Edits to a minibinder against a DUF6922 domain-containing protein

The starting design was a 63-residue minibinder with three helices, the first two of which lay against a mostly helical patch of a DUF6922 domain-containing protein from the Parcubacteria group. All structures here were predicted, and the binding outcomes were computed from them, not measured.

Target sequence: MKIEIPEFVKACLWSYDIDTIDLSVLDHRTRVIQNVLNRGTSDAISWLRKIFSEKEIIEVIEKSISTDWNKKSLALWSLIFNVRPLKKGRFV

Starting binder sequence: SEPARSELVPLVTIAVNRAIELGDAEILRDVIEYISDAVRMYGDPNFEYLVRRLKKALKRALQ

On the binder's first helix, Leu11 and Ala15 covered a hydrophobic patch formed by target Leu76, Trp77, Leu79 and Ile80, flanked by hydrogen bonds from binder Glu7 and Arg18. On the second helix, Tyr34 rested on the same patch, while Glu26, Asp30, Glu33 and Asp37 formed an acidic stripe facing target Lys71 and Lys72. Each candidate was made from the best design so far, called the reference, and compared with it.

The first candidate combined Leu22→Ile, Asp30→Leu and Asn46→Gln, and it ranked better. Binder position 22 only grazed target Leu79 before and after, and position 46, on the third helix, had no lasting contact. Leu30 gave up the aspartate's salt bridge to target Lys71 but added packing against Lys72 and Phe91. Nearby, binder Glu26 lost its bridge to Lys71 and Glu33 gained one to Lys72. No single edit could yet take the credit, and all three were carried forward.

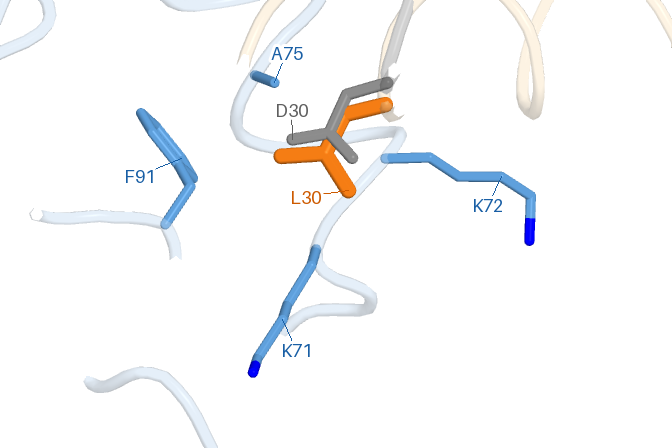
Asp30→Leu, with the old side chain in gray, the new one in orange, and target Lys71, Lys72, Ala75 and Phe91 in blue. These views use one predicted model apiece and draw its polar contacts as dashes; some don't hold up in repeat predictions, and the text doesn't count them.

Ile27→Thr, on the second helix, ranked about the same and was not kept. In the reference, the isoleucine lay against target Leu86 and Phe91, whereas the smaller, more polar threonine touched Leu79. Apparently those isoleucine contacts could be exchanged at little cost.

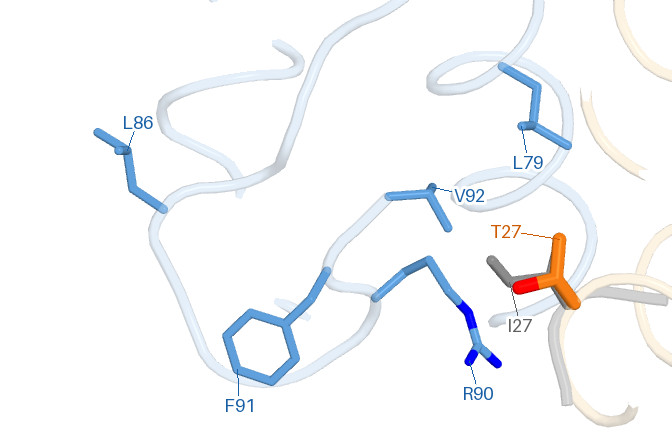
Ile27→Thr beside target Leu79, Leu86 and Phe91.

Leu30→Val came out behind in the prediction. Valine still reached target Lys72 and Ala75 but no longer Lys71 or Phe91, and binder Glu33 lost its salt bridge to Lys72. The shorter side chain probably covered too little surface, with no charge pairing to compensate.

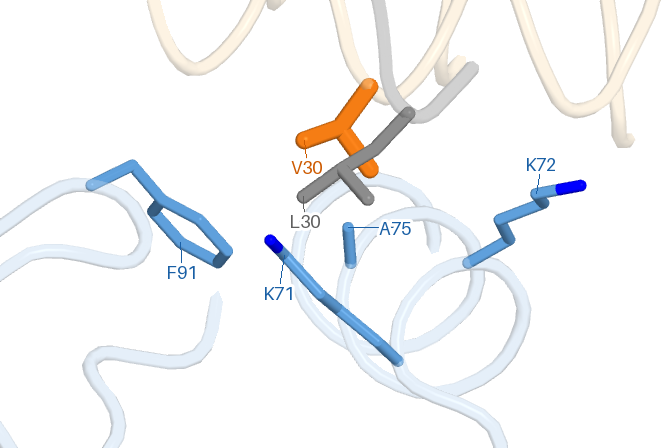
Leu30→Val with target Lys71, Lys72, Ala75 and Phe91.

Tyr34→Thr was predicted to weaken binding. The tyrosine had stretched across target Lys72, Ser73 and Leu76, and threonine reached only Lys72. Binder Ala15 also lost touch with Leu76, and Lys72 lost both its packing with binder Leu30 and its bridge to Glu33. The large ring seems to have helped seat both helices.

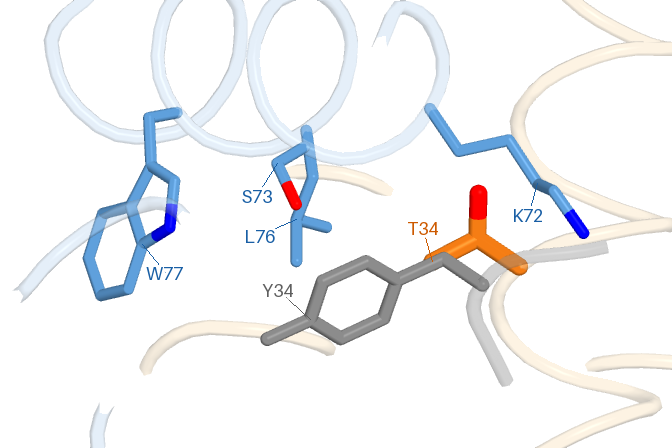
Tyr34→Thr against target Lys72, Ser73, Leu76 and Trp77.

With Glu2→Arg, the ranking hardly moved and the reference stood. Neither side chain, at the start of the first helix, made a lasting contact with the target, which may be why even a charge reversal was tolerated.

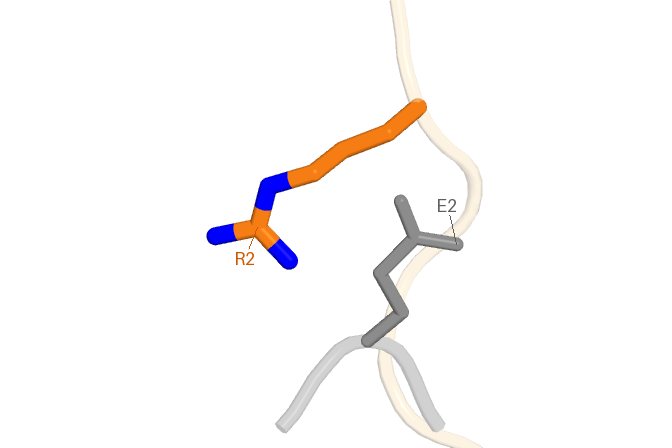
Glu2→Arg, with the old binder laid onto the new pose and no target residue near enough to draw.

Leu8→Val, further along that helix, was computed to be unfavorable. Leucine had only brushed target Ser42 and Ile45, while valine settled against Ser42, and the distant bridge from binder Glu33 to target Lys72 disappeared. These contacts do not clearly explain the result, though valine's shorter reach and lower helix propensity could have contributed.

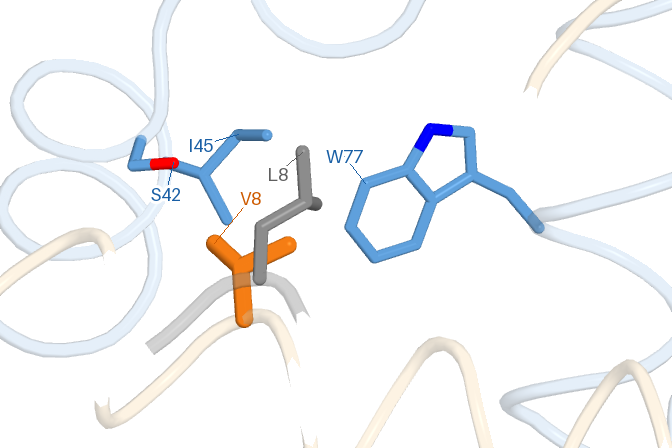
Leu8→Val near target Ser42, Ile45 and Trp77.

Glu26→Gln came out level with the reference and was set aside. The glutamate, early in the second helix, had skimmed target Phe91 and Val92. Glutamine, whose amide can donate a hydrogen bond, formed one with the Phe91 backbone and also leaned on that residue. An added hydrogen bond need not be a net gain, since it often replaces one made with water.

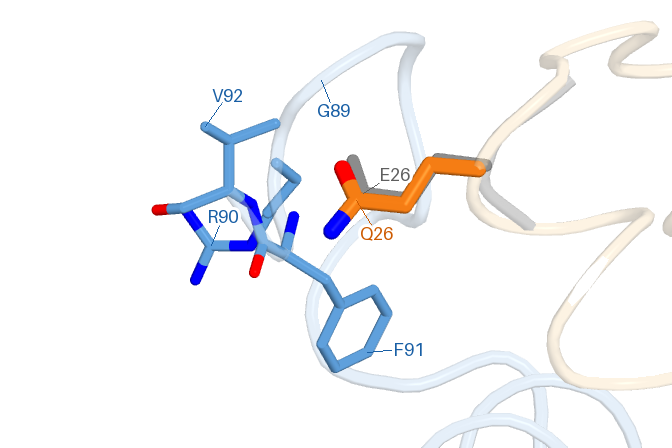
Glu26→Gln alongside target Gly89, Arg90, Phe91 and Val92.

Asp37→Glu made no real difference to the ranking, so aspartate stayed. Both acids formed a salt bridge with target Lys72, although binder Glu33 lost its own bridge to that residue. The flexible lysine could presumably accommodate either length of side chain.

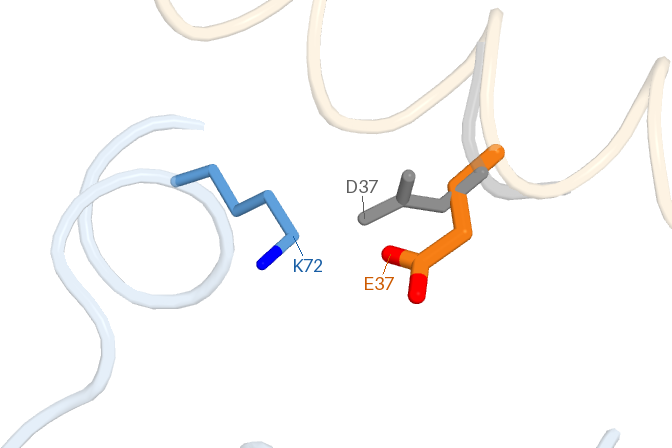
Asp37→Glu facing target Lys72.

The Glu2→Lys candidate ranked alongside the reference and did not replace it. Like glutamate and arginine, lysine found no steady partner on the target, further suggesting that charge mattered little at this position.

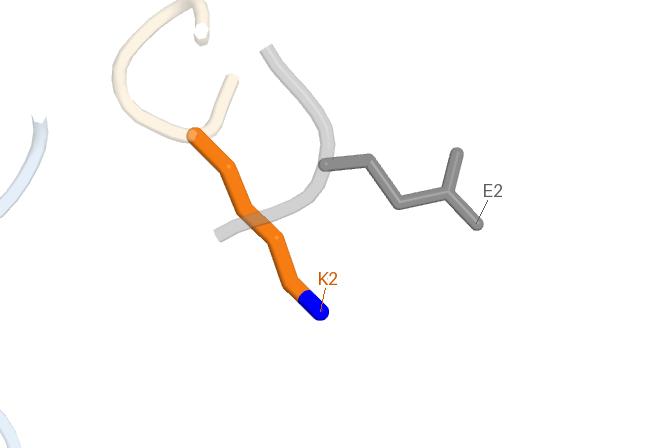
Glu2→Lys, with the old binder overlaid on the new pose and no target residue within drawing range.

Leu11→Glu gave a candidate expected to be a weaker binder. In the middle of the first helix, leucine had nestled against target Arg49, Trp77 and Ile80. Glutamate kept the Ile80 contact and formed a salt bridge with Arg49, but it lost Trp77, and binder Ala15 came away from target Leu76. The new charge pair probably could not repay the lost packing and the cost of placing a carboxylate on a hydrophobic patch.

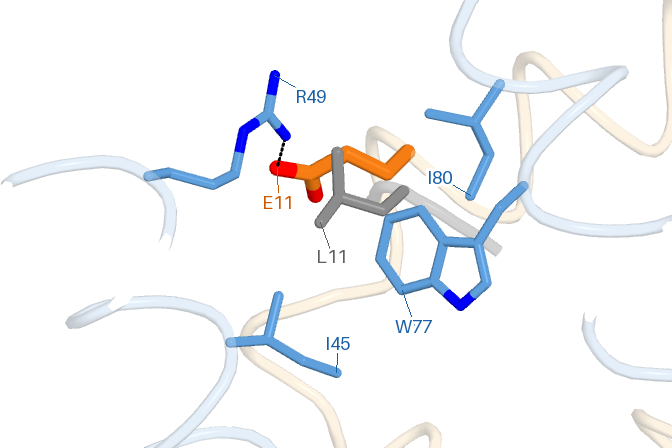
Leu11→Glu among target Ile45, Arg49, Trp77 and Ile80.

Pro3→Thr, Glu7→Val and Arg18→Val came together and ranked far worse. Binder Pro3 had made no regular contact, but Glu7 had hydrogen-bonded to target Ser46. Arg18 had hydrogen-bonded to the backbone of target Leu79 and Ile80 while lying against Leu79 and Asn82. The candidate could not be placed reliably on the target, so its contacts are unknown. Valine side chains cannot make those hydrogen bonds, a plausible cause, but the edits were never tested separately.

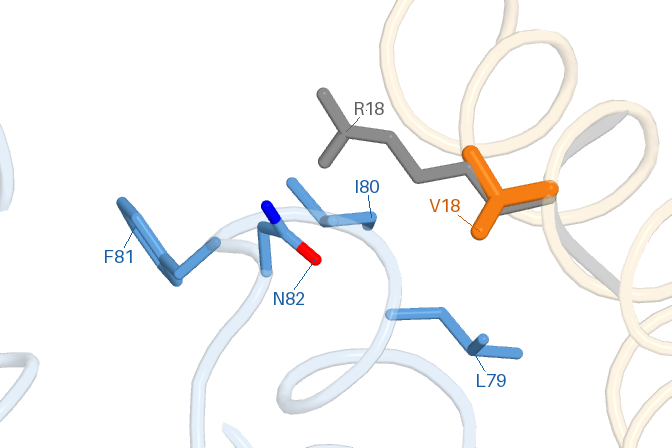
Arg18→Val, with the variant laid onto the earlier pose beside target Leu79, Ile80, Phe81 and Asn82.

Glu33→Gln was neutral in the prediction and was not adopted. Glutamine kept the packing against target Lys72 but could not form the salt bridge. That bridge therefore looked dispensable, perhaps because binder Asp37 paired with the same lysine, and its loss alone is unlikely to explain the earlier setbacks.

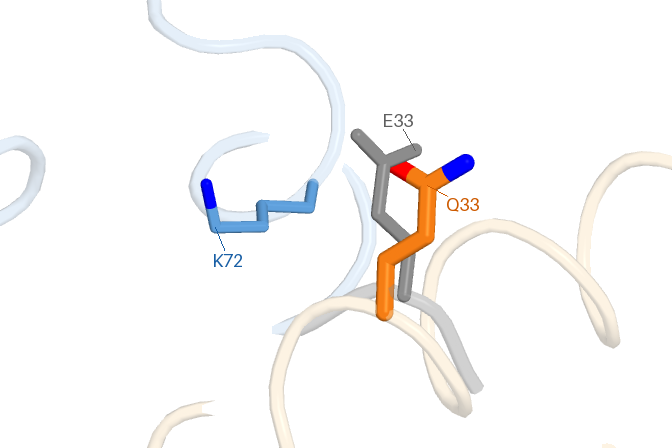
Glu33→Gln next to target Lys72.

Leu30→Asp, a return to the starting residue, was predicted to strengthen binding and gave the new reference. Aspartate gave up contact with target Lys72 and Phe91, stayed against Lys71 and Ala75, and restored the salt bridge to Lys71. Binder Glu26 regained its bridge to that lysine too, and binder Ala4 met target Asp43. Charge pairing appeared to suit this spot better than broader hydrophobic contact, so the first candidate had probably advanced despite Leu30. Ile22 and Gln46 remained in place.

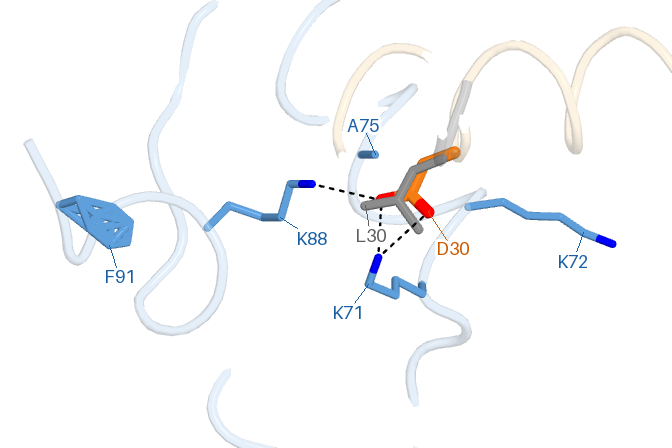
Leu30→Asp with target Lys71, Lys72, Ala75, Lys88 and Phe91.

Glu33→Arg came out far behind in the prediction. Where glutamate had packed and paired with target Lys72, arginine made no lasting contact. The pose shifted, and binder Ser1 lost its hydrogen bonds to target Asp43 while binder Ala4 left target Ser42. Since neutral glutamine had been tolerated, the likely problem was a bulky positive side chain facing a lysine, more than the missing bridge.

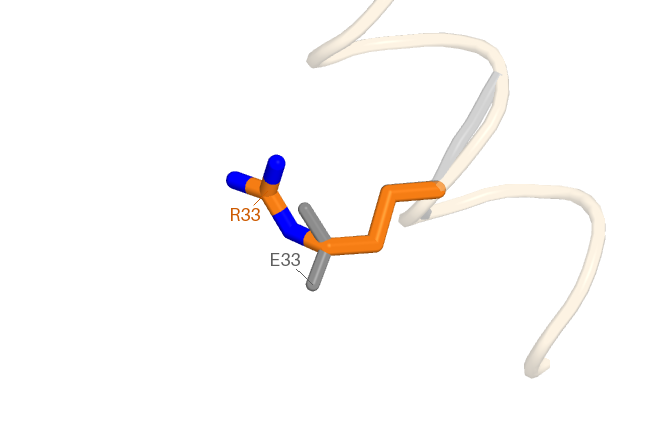
Glu33→Arg, with the old binder superimposed on the new pose and no target residue close enough to show.

The combination of Ala15→Val, Asp30→Trp and Glu33→Tyr was computed to be strongly unfavorable. The binder adopted a different pose, with Val15 on target Ala75 and Leu76, where alanine had touched Leu76 and Leu79. Trp30 lay on target Leu79 and Ile80, away from Lys71, and Tyr33 had no steady partner. Replacing two acids with aromatic rings may have spoiled the match to the lysines, and extra bulk at position 15 may have interfered as well, but their effects cannot be separated.

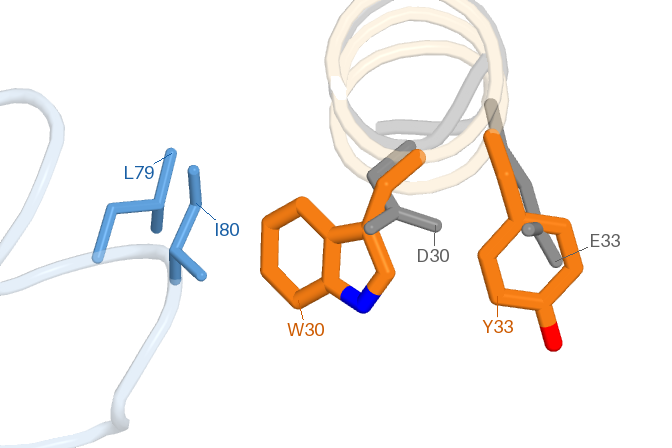
Asp30→Trp and Glu33→Tyr with target Leu79 and Ile80, the old binder laid onto the new pose.

Ile22→Leu, another reversion, ranked worse. Near the end of the first helix, isoleucine had only grazed target Leu79, whereas leucine rested on Phe91. At the helix's other end, binder Ser1 lost its hydrogen bonds to target Asp43 and binder Leu8 lost target Ile45. Isoleucine may therefore have helped through the seating of the whole helix, and it was retained.

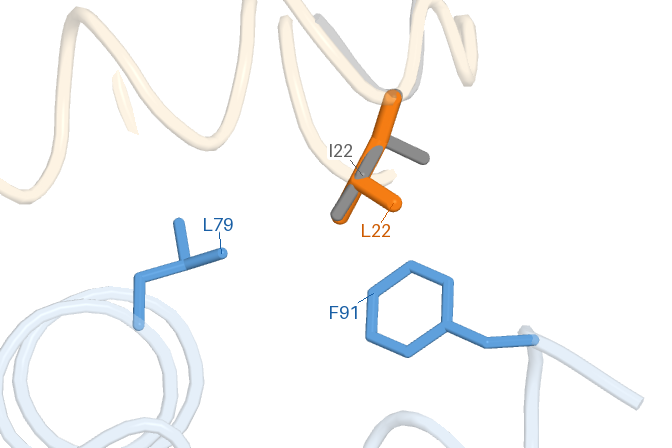
Ile22→Leu near target Leu79 and Phe91.

A candidate carrying Arg5→Leu, Ile14→Val and Asp30→Trp was expected to be a much weaker binder. Binder Arg5 had lightly touched target Ser42, Ile14 had brushed target Leu79 and Ile80, and Asp30 had held its bridge to Lys71. No dependable pose emerged after the edits. Trp30 is a reasonable suspect, having appeared in two poorly ranked candidates, but it was never tried alone.

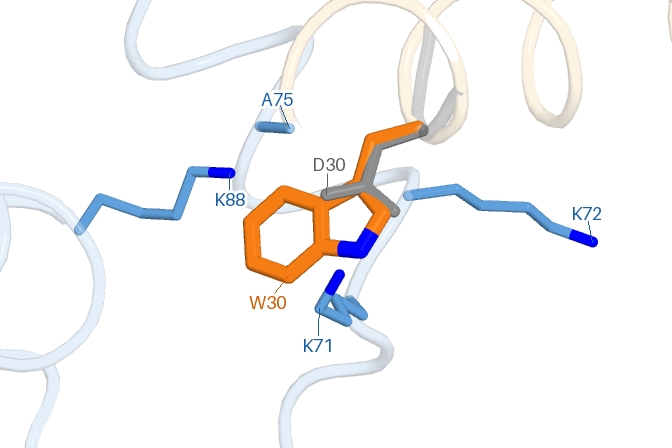
Asp30→Trp, with the variant laid onto the earlier pose beside target Lys71, Lys72, Ala75 and Lys88.

Ile35→Val came out ahead in the prediction and became the reference. Neither residue at this second-helix position made steady contact with the target, and the only change noted elsewhere was that binder Leu8 lost its packing on target Ile45. The contacts do not explain the gain, though an adjustment in the binder's own packing is possible.

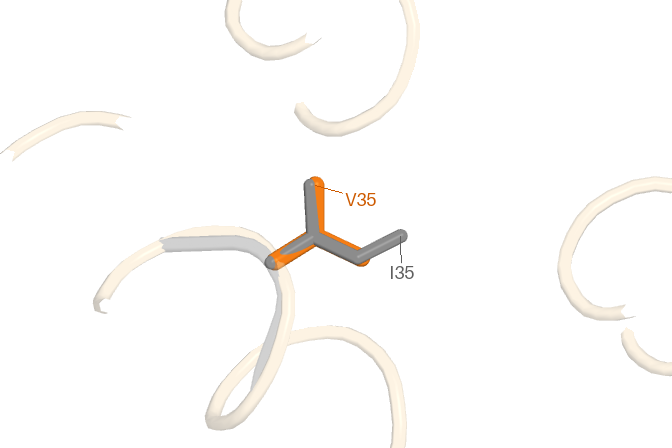
Ile35→Val, with no target residue near enough to draw.

That candidate was the best overall and ranked far better than the start, with a confidently predicted interface. It differed from the starting design by Leu22→Ile, Ile35→Val and Asn46→Gln, the last of which was never tested alone.

Final binder sequence: SEPARSELVPLVTIAVNRAIEIGDAEILRDVIEYVSDAVRMYGDPQFEYLVRRLKKALKRALQ

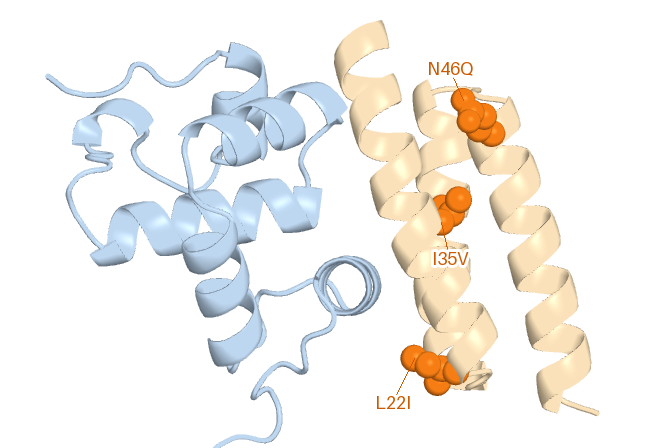
The final complex, with the target in pale blue, the binder in pale orange, and side chains that differ from the start as orange spheres.

For this target, the predictions favored a hydrophobic center with polar and charged partners around it. Binder Leu8, Leu11, Ala15 and Tyr34 covered target Leu76, Trp77, Leu79 and Ile80, with leucine preferred at positions 8 and 11 and the large aromatic ring at 34. Around them, binder Ser1, Glu7 and Tyr42 hydrogen-bonded to target Asp43, Ser46 and the Ser42 backbone, respectively, and Arg18 to the backbone of Leu79 and Ile80, although their individual worth was not established. Opposite target Lys71 and Lys72, the favored surface was acidic, with aspartate at binder position 30, either acid at 37, and glutamate or glutamine at 26 and 33. Ile22 and Val35 were preferred despite little or no direct contact, while position 2 accepted either charge.

The predictions argued against a smaller residue at position 8 or 34, a carboxylate at 11, a hydrophobic residue at 30 or a positive charge at 33. They also suggest caution about removing the hydrogen-bonding side chains at 7 and 18 together.